Substitutions in a minibinder against EF-hand calcium-binding domain-containing protein 11

The target is EF-hand calcium-binding domain-containing protein 11 from Artiodactyla.

Target sequence: MFLSQAGAQPRMWEASPSEHKKWVEVFKACDEDNKGYLSREDFKVAIVMLFGYKPSKIEADSVMSSVEPNTSGIVLKEFLSIVRKKKEAQVYWNEIRHIFTAFDRHYRGYLTLEDFKKAFRQVAPKLPERIILEVFREVDQDSDDHVSFKDFEYAMNYGQK

Starting binder sequence: SREEAEELIDLVRRFGRGEIGIRDIRETLARVVPARLLLRVVVKLLFARDYLRERGGDEYSRRMAREIAEEIIEIIRRIPQ

Backbone model:
């Protein structure tokens, strides 16, 4: 999950009309009894259909706790909002993974110091190597000389103070 | 310096509009951005470059590049002078 900071605006993402139509169709397919809302289990199926994973208990509980008791579940408007937010986060996550993969020239699944040097030189060729090493060490949380995708993602989201 | 930070902001804005490339920014970037912010700035520049080069010139790609450029500018403005 990404947090907005004062004076900063999050990147805006918009669903295409065809994606929006697909989300509505998934809602309707999961609401088999035409109740006008999704139960907890209906919602889990919808997320599997749209995202390919089963929501955790924590995620499902959080969604259900946000629903007004007299609606008895997740109505279309709420569902569309939830899906949109998940897609925004997925787009950003995919962008981070794309860059990580571009840094990982030998497709090892982790970045070495040499990978960092080559990548940083594309953008800042006069940067002293000691600074690149400093950045690398800060990102490599377990000090194994390998920056995993988890380390990289963390640095992009919470990282350097 | 303040002058260098404002120069970098102008360059990043022009980059986000597709008027210049990373080659035109890189020396000023290296002088202005402290190490603690470099990974985030470098990665955001690469996001924007990908939108400007590999995704074609459609309105969505141009908007994304401009928004990423504004994100970079906000980072630069918070660097103490």
């Amino acid at each position: 999950m990404f947090l907005s900071q004062a004076g900063a605006q999050p990147r805006m993402w918009e669903a295409s009309p065809s994606e929006h139509k697909k989300w509505v169709e998934v809602f309707k397919a999961c609401d088999e009894d035409n109740k006008g809302y999704l139960s907890r289990e209906d919602f889990k199926v919808a997320i599997v259909m749209l995202f390919g994973y089963k929501p955790s208990k924590i995620e499902a509980d959080s969604v259900m706790s946000s629903v007004e008791p007299n609606t008895s579940g997740i109505v279309l408007k709420e569902f569309l909002s939830i899906v949109r937010k998940k897609k925004e986060a997925q787009v950003y996550w995919n962008e981070i993974r794309h860059i990580f993969t571009a840094f990982d020239r030998h497709y090892r699944g982790y970045l070495t110091l040499e990978d960092f040097k080559k990548a940083f030189r594309q953008v800042a060729p006069k940067l002293p190597e000691r600074i690149i090493l400093e950045v690398f060490r800060e990102v490599d949380q377990d000090s194994d000389d390998h920056v995993s995708f988890k380390d990289f993602e963390y640095a992009m989201n919470y990282g350097q103070k | 310096s303040r002058e260098e930070a404002e120069e970098l902001i102008d360059l990043v804005r022009r980059f986000g509009r597709g008027e210049i490339g990373i080659r035109d920014i890189r020396e000023t970037l290296a002088r202005v951005v402290p190490a603690r912010l470099l990974l985030r700035v470098v990665v955001k520049l690469l996001f924007a470059r990908d939108y400007l080069r590999e995704r074609g010139g459609d309105e969505y790609s141009r908007r994304m590049a401009r928004e990423i450029a504004e994100e970079i500018i906000e980072i630069i403005r918070r660097i103490p002078q």

All complex structures and effects on binding described here are computed predictions, not measurements.

Round 1. With E54→R, predicted binding is essentially unaffected relative to the template, the best design so far and at this point the starting binder. Position 54 lies in a binder loop, and neither side chain keeps a steady contact with the target, which probably explains why reversing the charge matters so little. Binder M64 gains packing against target W13, but the substitution is not retained.

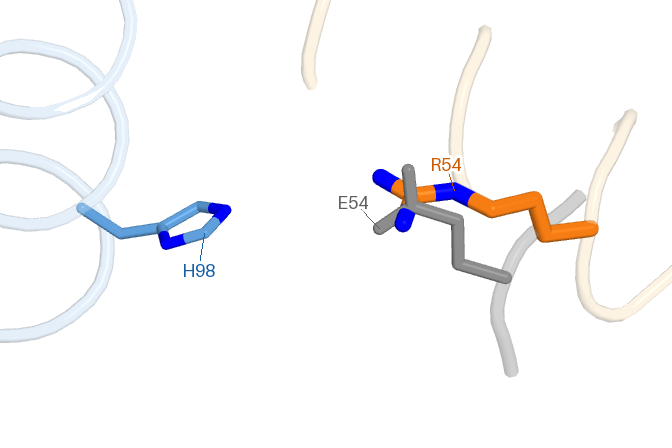
E54→R is shown with target H98, with the old side chain in gray, the new one in orange and the target residue in blue. These views use one predicted model apiece and draw its polar contacts as dashes; the text follows the consensus of the predictions, so the two can differ.

Round 2. L38→Y + E71→F amounts to a large downgrade in predicted binding. In the template, L38 of binder helix 3 rests against target F120 and L127, while E71 of helix 4 forms a salt bridge with target R11. The variant cannot be placed reliably on the target, so its contacts are unknown. Tyrosine may crowd a hydrophobic site, and phenylalanine cannot form the salt bridge, but the two effects are not separated. Both substitutions are discarded.

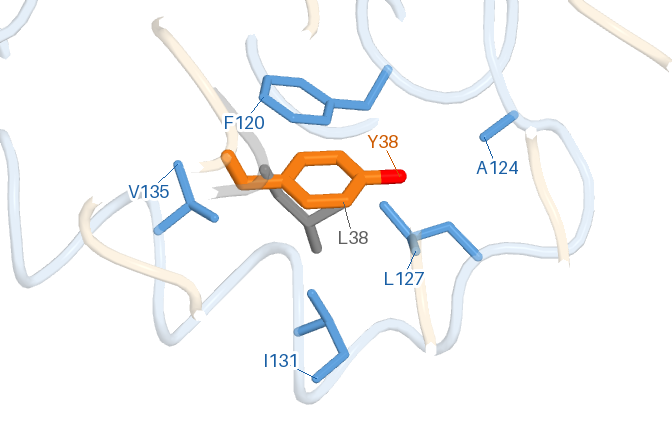
L38→Y is shown with target F120, A124, L127, I131 and V135.

Round 3. Compared with the template, R26→E + L29→N produces tighter predicted binding. Both positions lie in binder helix 2. R26 packs against target A124 and P125, whereas E26 lies against A124 and K126 and hydrogen-bonds to the K126 backbone. An acidic side chain plausibly suits the surroundings of this lysine better than another positive charge. Binder L29 only grazes target V123, and N29 has no lasting contact. Elsewhere, binder R40 gains hydrogen bonds to the target backbone at A155 and Y158, while binder I22 and V42 lose target V123. The contacts point to E26, although it is not tested alone. The pair enters the template.

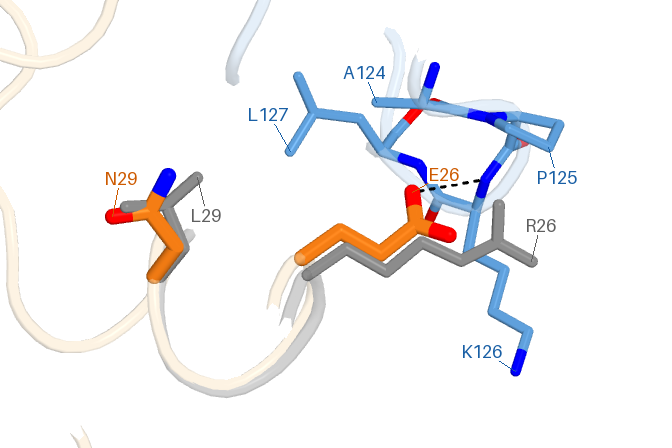
R26→E + L29→N is shown with target A124, P125, K126 and L127, with the old binder superimposed on the new pose.

Round 4. With R36→L + R40→K, predicted binding suffers severely. In helix 3 of the template, R36 lies against target E138, and R40 packs against target M156 while hydrogen-bonding to the backbone of A155, M156 and Y158. No dependable model of the variant complex emerges. Leucine removes a positive charge beside a glutamate, and lysine offers fewer hydrogen-bond donors than arginine, so either could contribute. The template is unchanged.

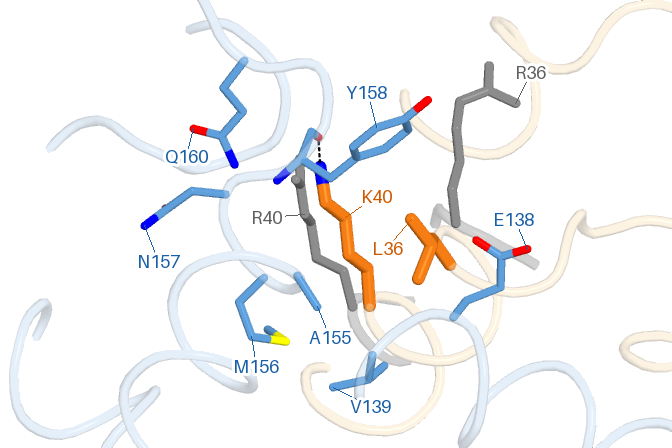
R36→L + R40→K is shown with target E138, V139, A155, M156, Y158 and Q160.

Round 5. L46→V is an upgrade to predicted binding. L46, in binder helix 3, touches target F2 and V123. The shorter valine keeps only V123, and binder R40 also loses its hydrogen bond to the backbone of target Y158. These losses do not explain the gain, though a smaller side chain may let the helix settle more comfortably against the target. V46 is carried forward.

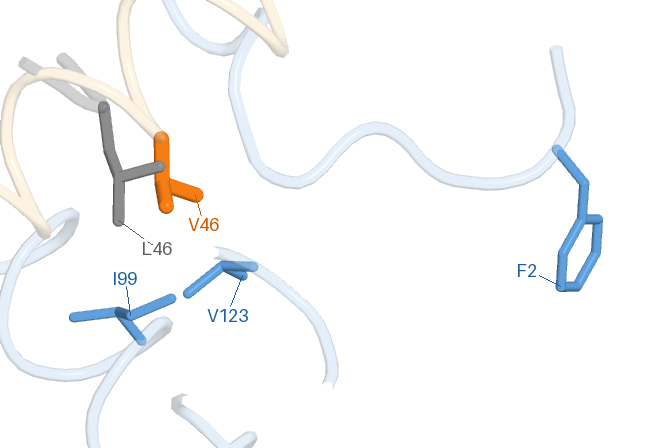
L46→V is shown with target F2, I99 and V123.

Round 6. Relative to the template, N29→L + F47→Q gives about equivalent predicted binding. Binder position 29 has no steady partner with either residue. F47, in helix 3, packs against target E95 and I99, while Q47 keeps I99 and hydrogen-bonds to E95. This partly polar site appears to accept an amide as readily as an aromatic ring. Target R11 gains a salt bridge with binder E71 but also comes near the like charge of binder K44. Neither substitution is kept.

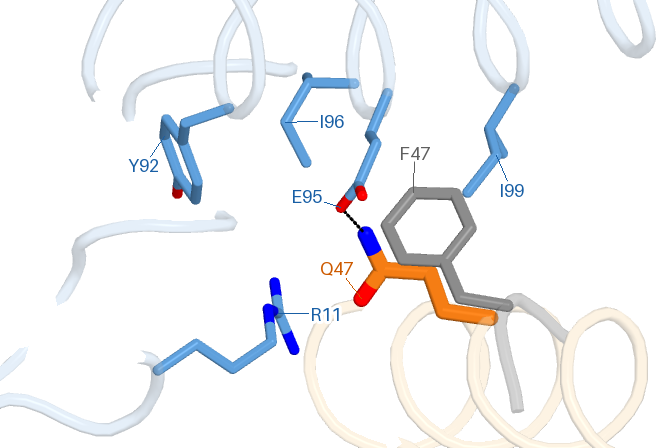
F47→Q is shown with target R11, Y92, E95, I96 and I99.

Round 7. In the case of M64→K, modelled binding is largely unaffected. M64, in binder helix 4, only brushes target W13, and the lysine lies against target M12 instead. Binder K44 adds a hydrogen bond to target Y92, and binder Y51 meets target M12, without a clear benefit. The methionine seems to contribute little that lysine cannot replace. The template retains M64.

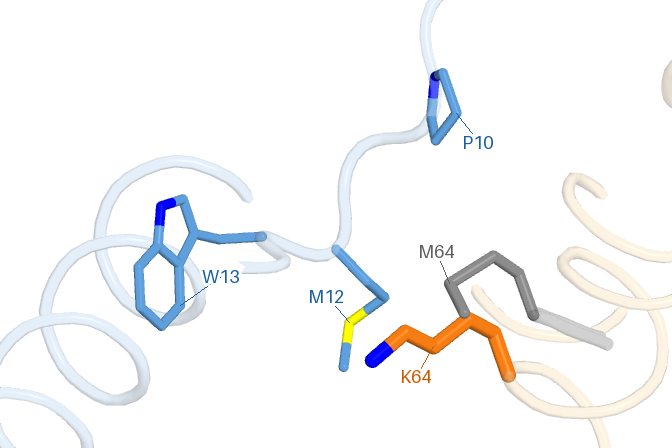
M64→K is shown with target P10, M12 and W13.

Round 8. V42→I can be regarded as neutral for predicted binding. Both side chains pack from binder helix 3 against target F120, suggesting that the site has room for an extra carbon but gains nothing from it. Binder R40 recovers its hydrogen bond to the backbone of target Y158, while binder L37 loses target Q160. V42 stays.

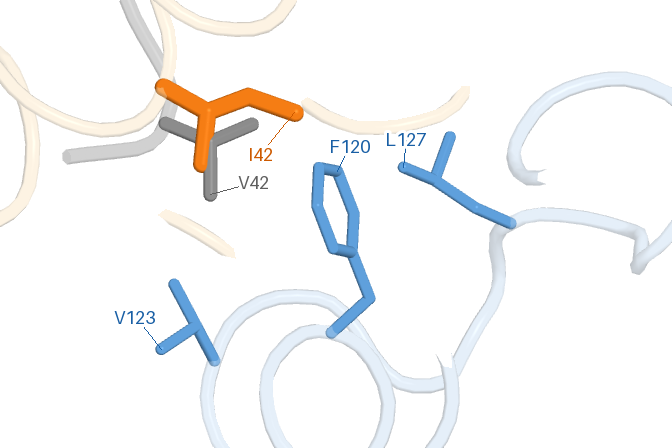
V42→I is shown with target F120, V123 and L127.

Round 9. Set against the template, R23→P + F47→Q produces similar predicted binding. R23, in binder helix 2, packs against target P125 and makes a backbone hydrogen bond with target K126, whereas proline merely skims target V123. Binder Q47 keeps target I99 but loses the contact with E95. The binder shifts, and its D24 and E26 form salt bridges with target K126 as E26 gives up its hydrogen bond to that residue's backbone. The new charge pairs may offset the losses. The variant is set aside.

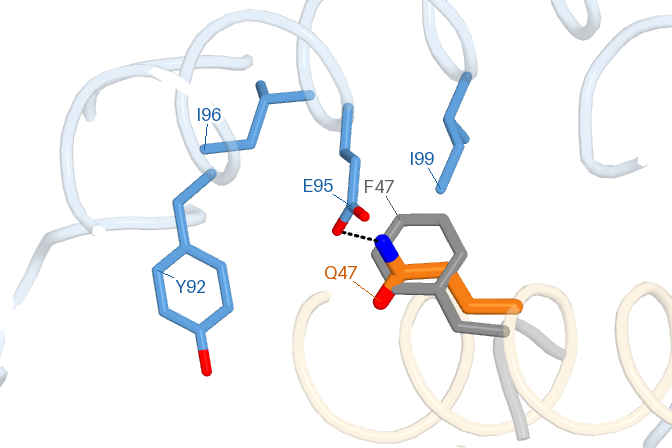
F47→Q is shown with target Y92, E95, I96 and I99.

Round 10. With R23→P + V46→A + F47→Q, predicted binding is about the same. Binder P23 packs against target K126, replacing the arginine's contacts. A46 touches target F2 as well as the V123 that valine reaches, and Q47 trades the ring's packing for a hydrogen bond to target E95. Binder I22 and L39 gain target A124 and F103, respectively, while binder R36 and L37 lose target E138 and Q160. Gains and losses may roughly cancel, and the template stands.

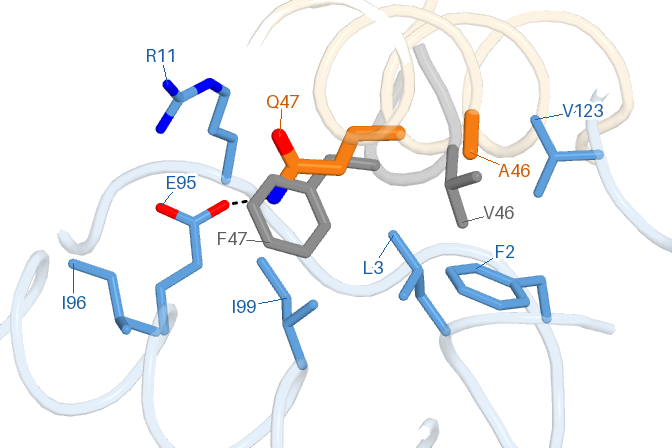
V46→A + F47→Q is shown with target F2, L3, R11, E95, I99 and V123.

Round 11. E26→D + R40→H is a downgrade to predicted binding. Binder E26 packs against target A124 and K126 and hydrogen-bonds to the backbone of K126 and L127. Aspartate keeps only the K126 packing, which suggests that reach matters as well as charge. Binder R40 hydrogen-bonds to the target backbone at A155, M156 and G159, whereas histidine retains M156 and engages Q160 instead. Both shorter side chains thus give up backbone hydrogen bonds, and either may account for the decline. Neither is adopted.

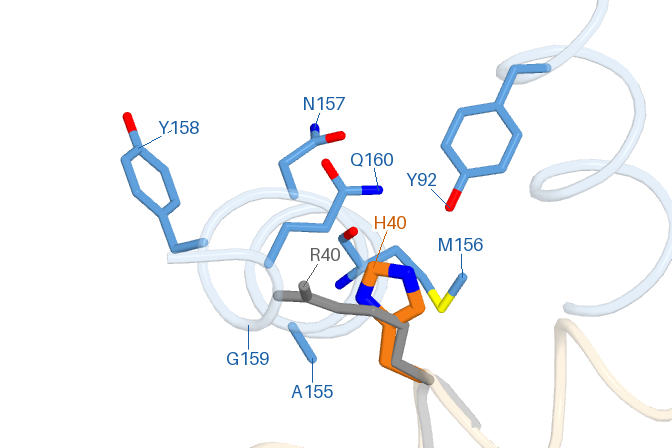
R40→H is shown with target A155, M156, Y158, G159 and Q160.

Round 12. Compared with the template, N29→L + V46→A + F47→Q produces tighter predicted binding. Binder L29, like the asparagine, has no steady contact. A46 adds target L3 to V123, and Q47 exchanges packing against target E95 and I99 for packing against L3 and hydrogen bonds to R11 and E95. Binder I22, L39 and V42 gain target A124, F103 and V123, respectively, although L39 loses V139. The variant differs from that of round 6 only by alanine, which may let helix 3 seat more closely. The benefit depends on context, since A46 and Q47 bring no gain alongside P23 and N29 in round 10. All three substitutions enter the template.

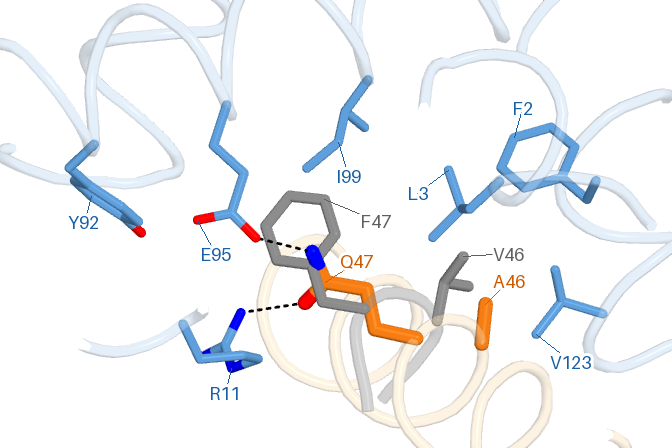
V46→A + F47→Q is shown with target F2, L3, R11, Y92, E95, I99 and V123.

Round 13. For I9→V + R40→K + Y51→K, computed binding is essentially unaffected. Position 9, in binder helix 1, has no steady contact before or after. R40 now packs against target M156 and Q160, while lysine keeps M156 and hydrogen-bonds to the Y158 backbone. Y51, in helix 3, touches target R11 and hydrogen-bonds to the Q9 backbone, and K51 does neither. Target R11 also loses both its salt bridge with binder E71 and its unfavorable proximity to binder K44, changes that may offset each other. The template is kept.

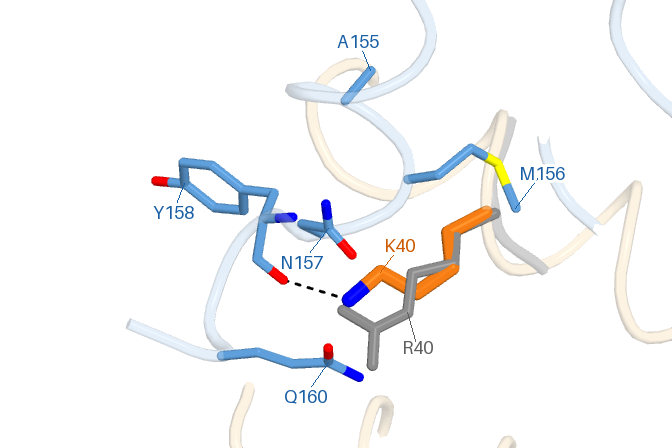
R40→K is shown with target A155, M156, N157, Y158 and Q160.

Round 14. L39→W + E71→H represents a large downgrade in predicted binding. L39 projects from binder helix 3 into a hydrophobic pocket formed by target F103, F116, F120, F152 and M156. Tryptophan gains V135 and A155 but loses F103, as does binder V43, so the bulky ring may displace the helix. At binder position 71, histidine replaces the salt bridge to target R11 with packing against M12. That bridge is lost without evident cost in round 13, making tryptophan the likelier cause, though it is not isolated. Both substitutions are discarded.

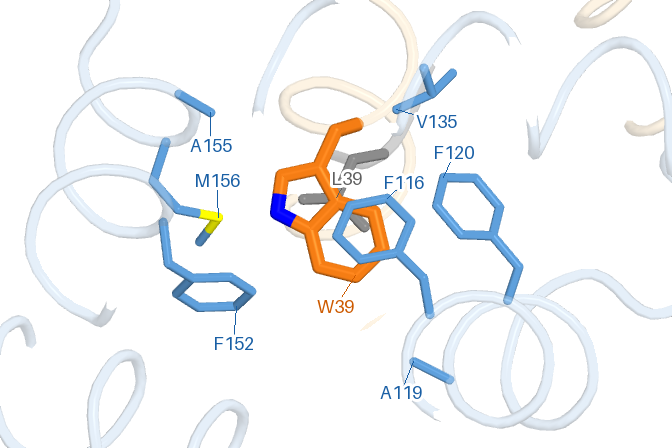
L39→W is shown with target F116, F120, V135, F152, A155 and M156.

Round 15. Relative to the template, R40→K + V42→I yields comparable predicted binding. Binder K40 again keeps target M156 and exchanges Q160 packing for a hydrogen bond to the Y158 backbone. I42, like valine, touches target F120 and V123. The repeated tolerance of lysine hints that R36→L drives the loss in round 4, although the template there is different. Neither substitution is carried forward.

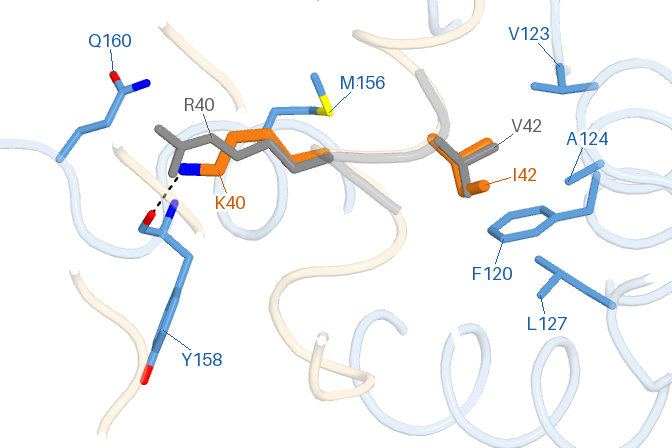
R40→K + V42→I is shown with target F120, V123, M156, Y158 and Q160.

Round 16. With A35→D + R49→M, predicted binding suffers. Both positions are in binder helix 3. A35 fits against target E134 and V135, whereas aspartate loses this packing and puts a negative charge beside E134. R49 hydrogen-bonds to the backbone of target Q122, which the methionine side chain cannot do, and M49 makes only glancing contact with target V123. Repulsion and the lost hydrogen bond are both plausible causes. The template is unchanged.

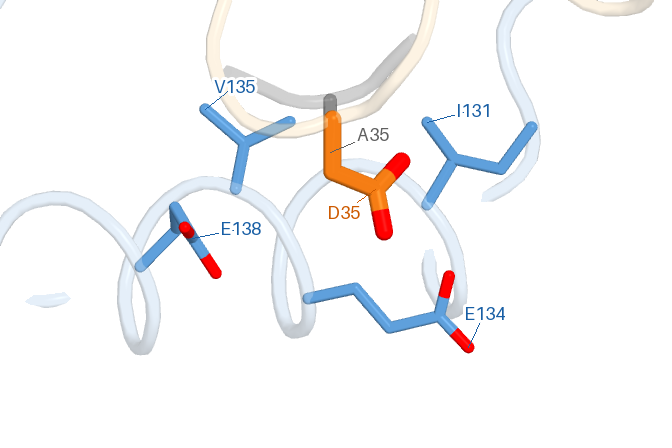
A35→D is shown with target I131, E134, V135 and E138.

Round 17. L37→Y + E71→D is roughly neutral for predicted binding. L37, in binder helix 3, has no steady partner in this template, while tyrosine reaches target Y158. Binder D71 preserves the salt bridge with target R11 and packs against it, so either acid seems able to serve there. Binder R36 gains a salt bridge with target E138, but binder Y51 and I68 lose their packing against target R11, perhaps cancelling the gains. The pair is not retained.

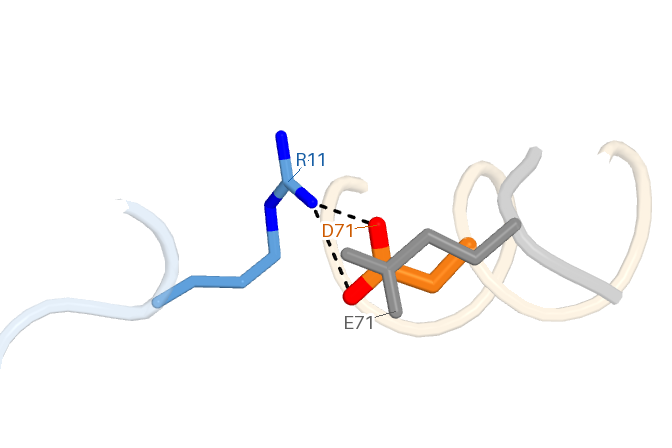
E71→D is shown with target R11.

The best design overall is the template from round 12, whose predicted binding is far better than that of the starting binder and whose interface is modelled with confidence. Its net difference from the start is R26→E + L46→A + F47→Q, since position 29 returns to leucine.

Final binder sequence: SREEAEELIDLVRRFGRGEIGIRDIEETLARVVPARLLLRVVVKLAQARDYLRERGGDEYSRRMAREIAEEIIEIIRRIPQ

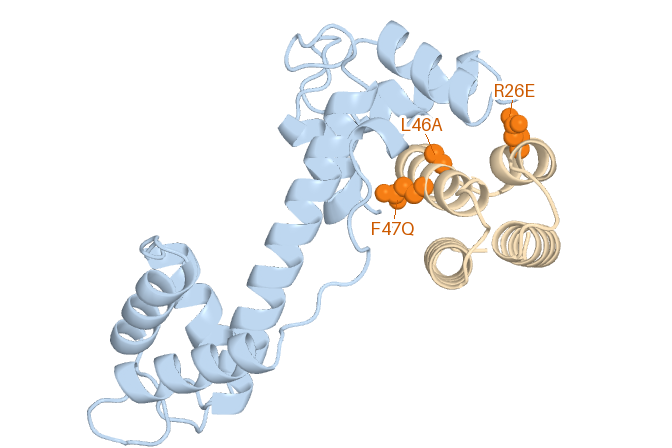
The whole final complex is shown with the target in pale blue, the binder in pale orange and the side chains that differ from the start as orange spheres.

The predictions favor a binder whose helix 3 presents moderately sized aliphatic side chains (L38, L39, V42 and V43) to the hydrophobic surface around target F103, F120, V135 and M156. Next to these, they favor a small residue at binder position 46, against target L3 and V123. Glutamine at 47, hydrogen-bonding to target R11 and E95, belongs to the best combination but shows no benefit independent of it.

Around this core, the favored binder has glutamate at 26 to reach the backbone of target K126 and L127, alanine at 35 beside target E134, and arginines at 36 and 49 near target E138 and Q122. It tolerates arginine or lysine at 40, valine or isoleucine at 42, either acid at 71, and a positive charge at 54 or 64. The predictions argue against large aromatics at binder positions 38 and 39, aromatic rings at 71, aspartate at 26 or 35, histidine at 40, and hydrophobic replacements for R36 or R49. Each of these cautions rests on paired substitutions, so the individual contributions remain inferences.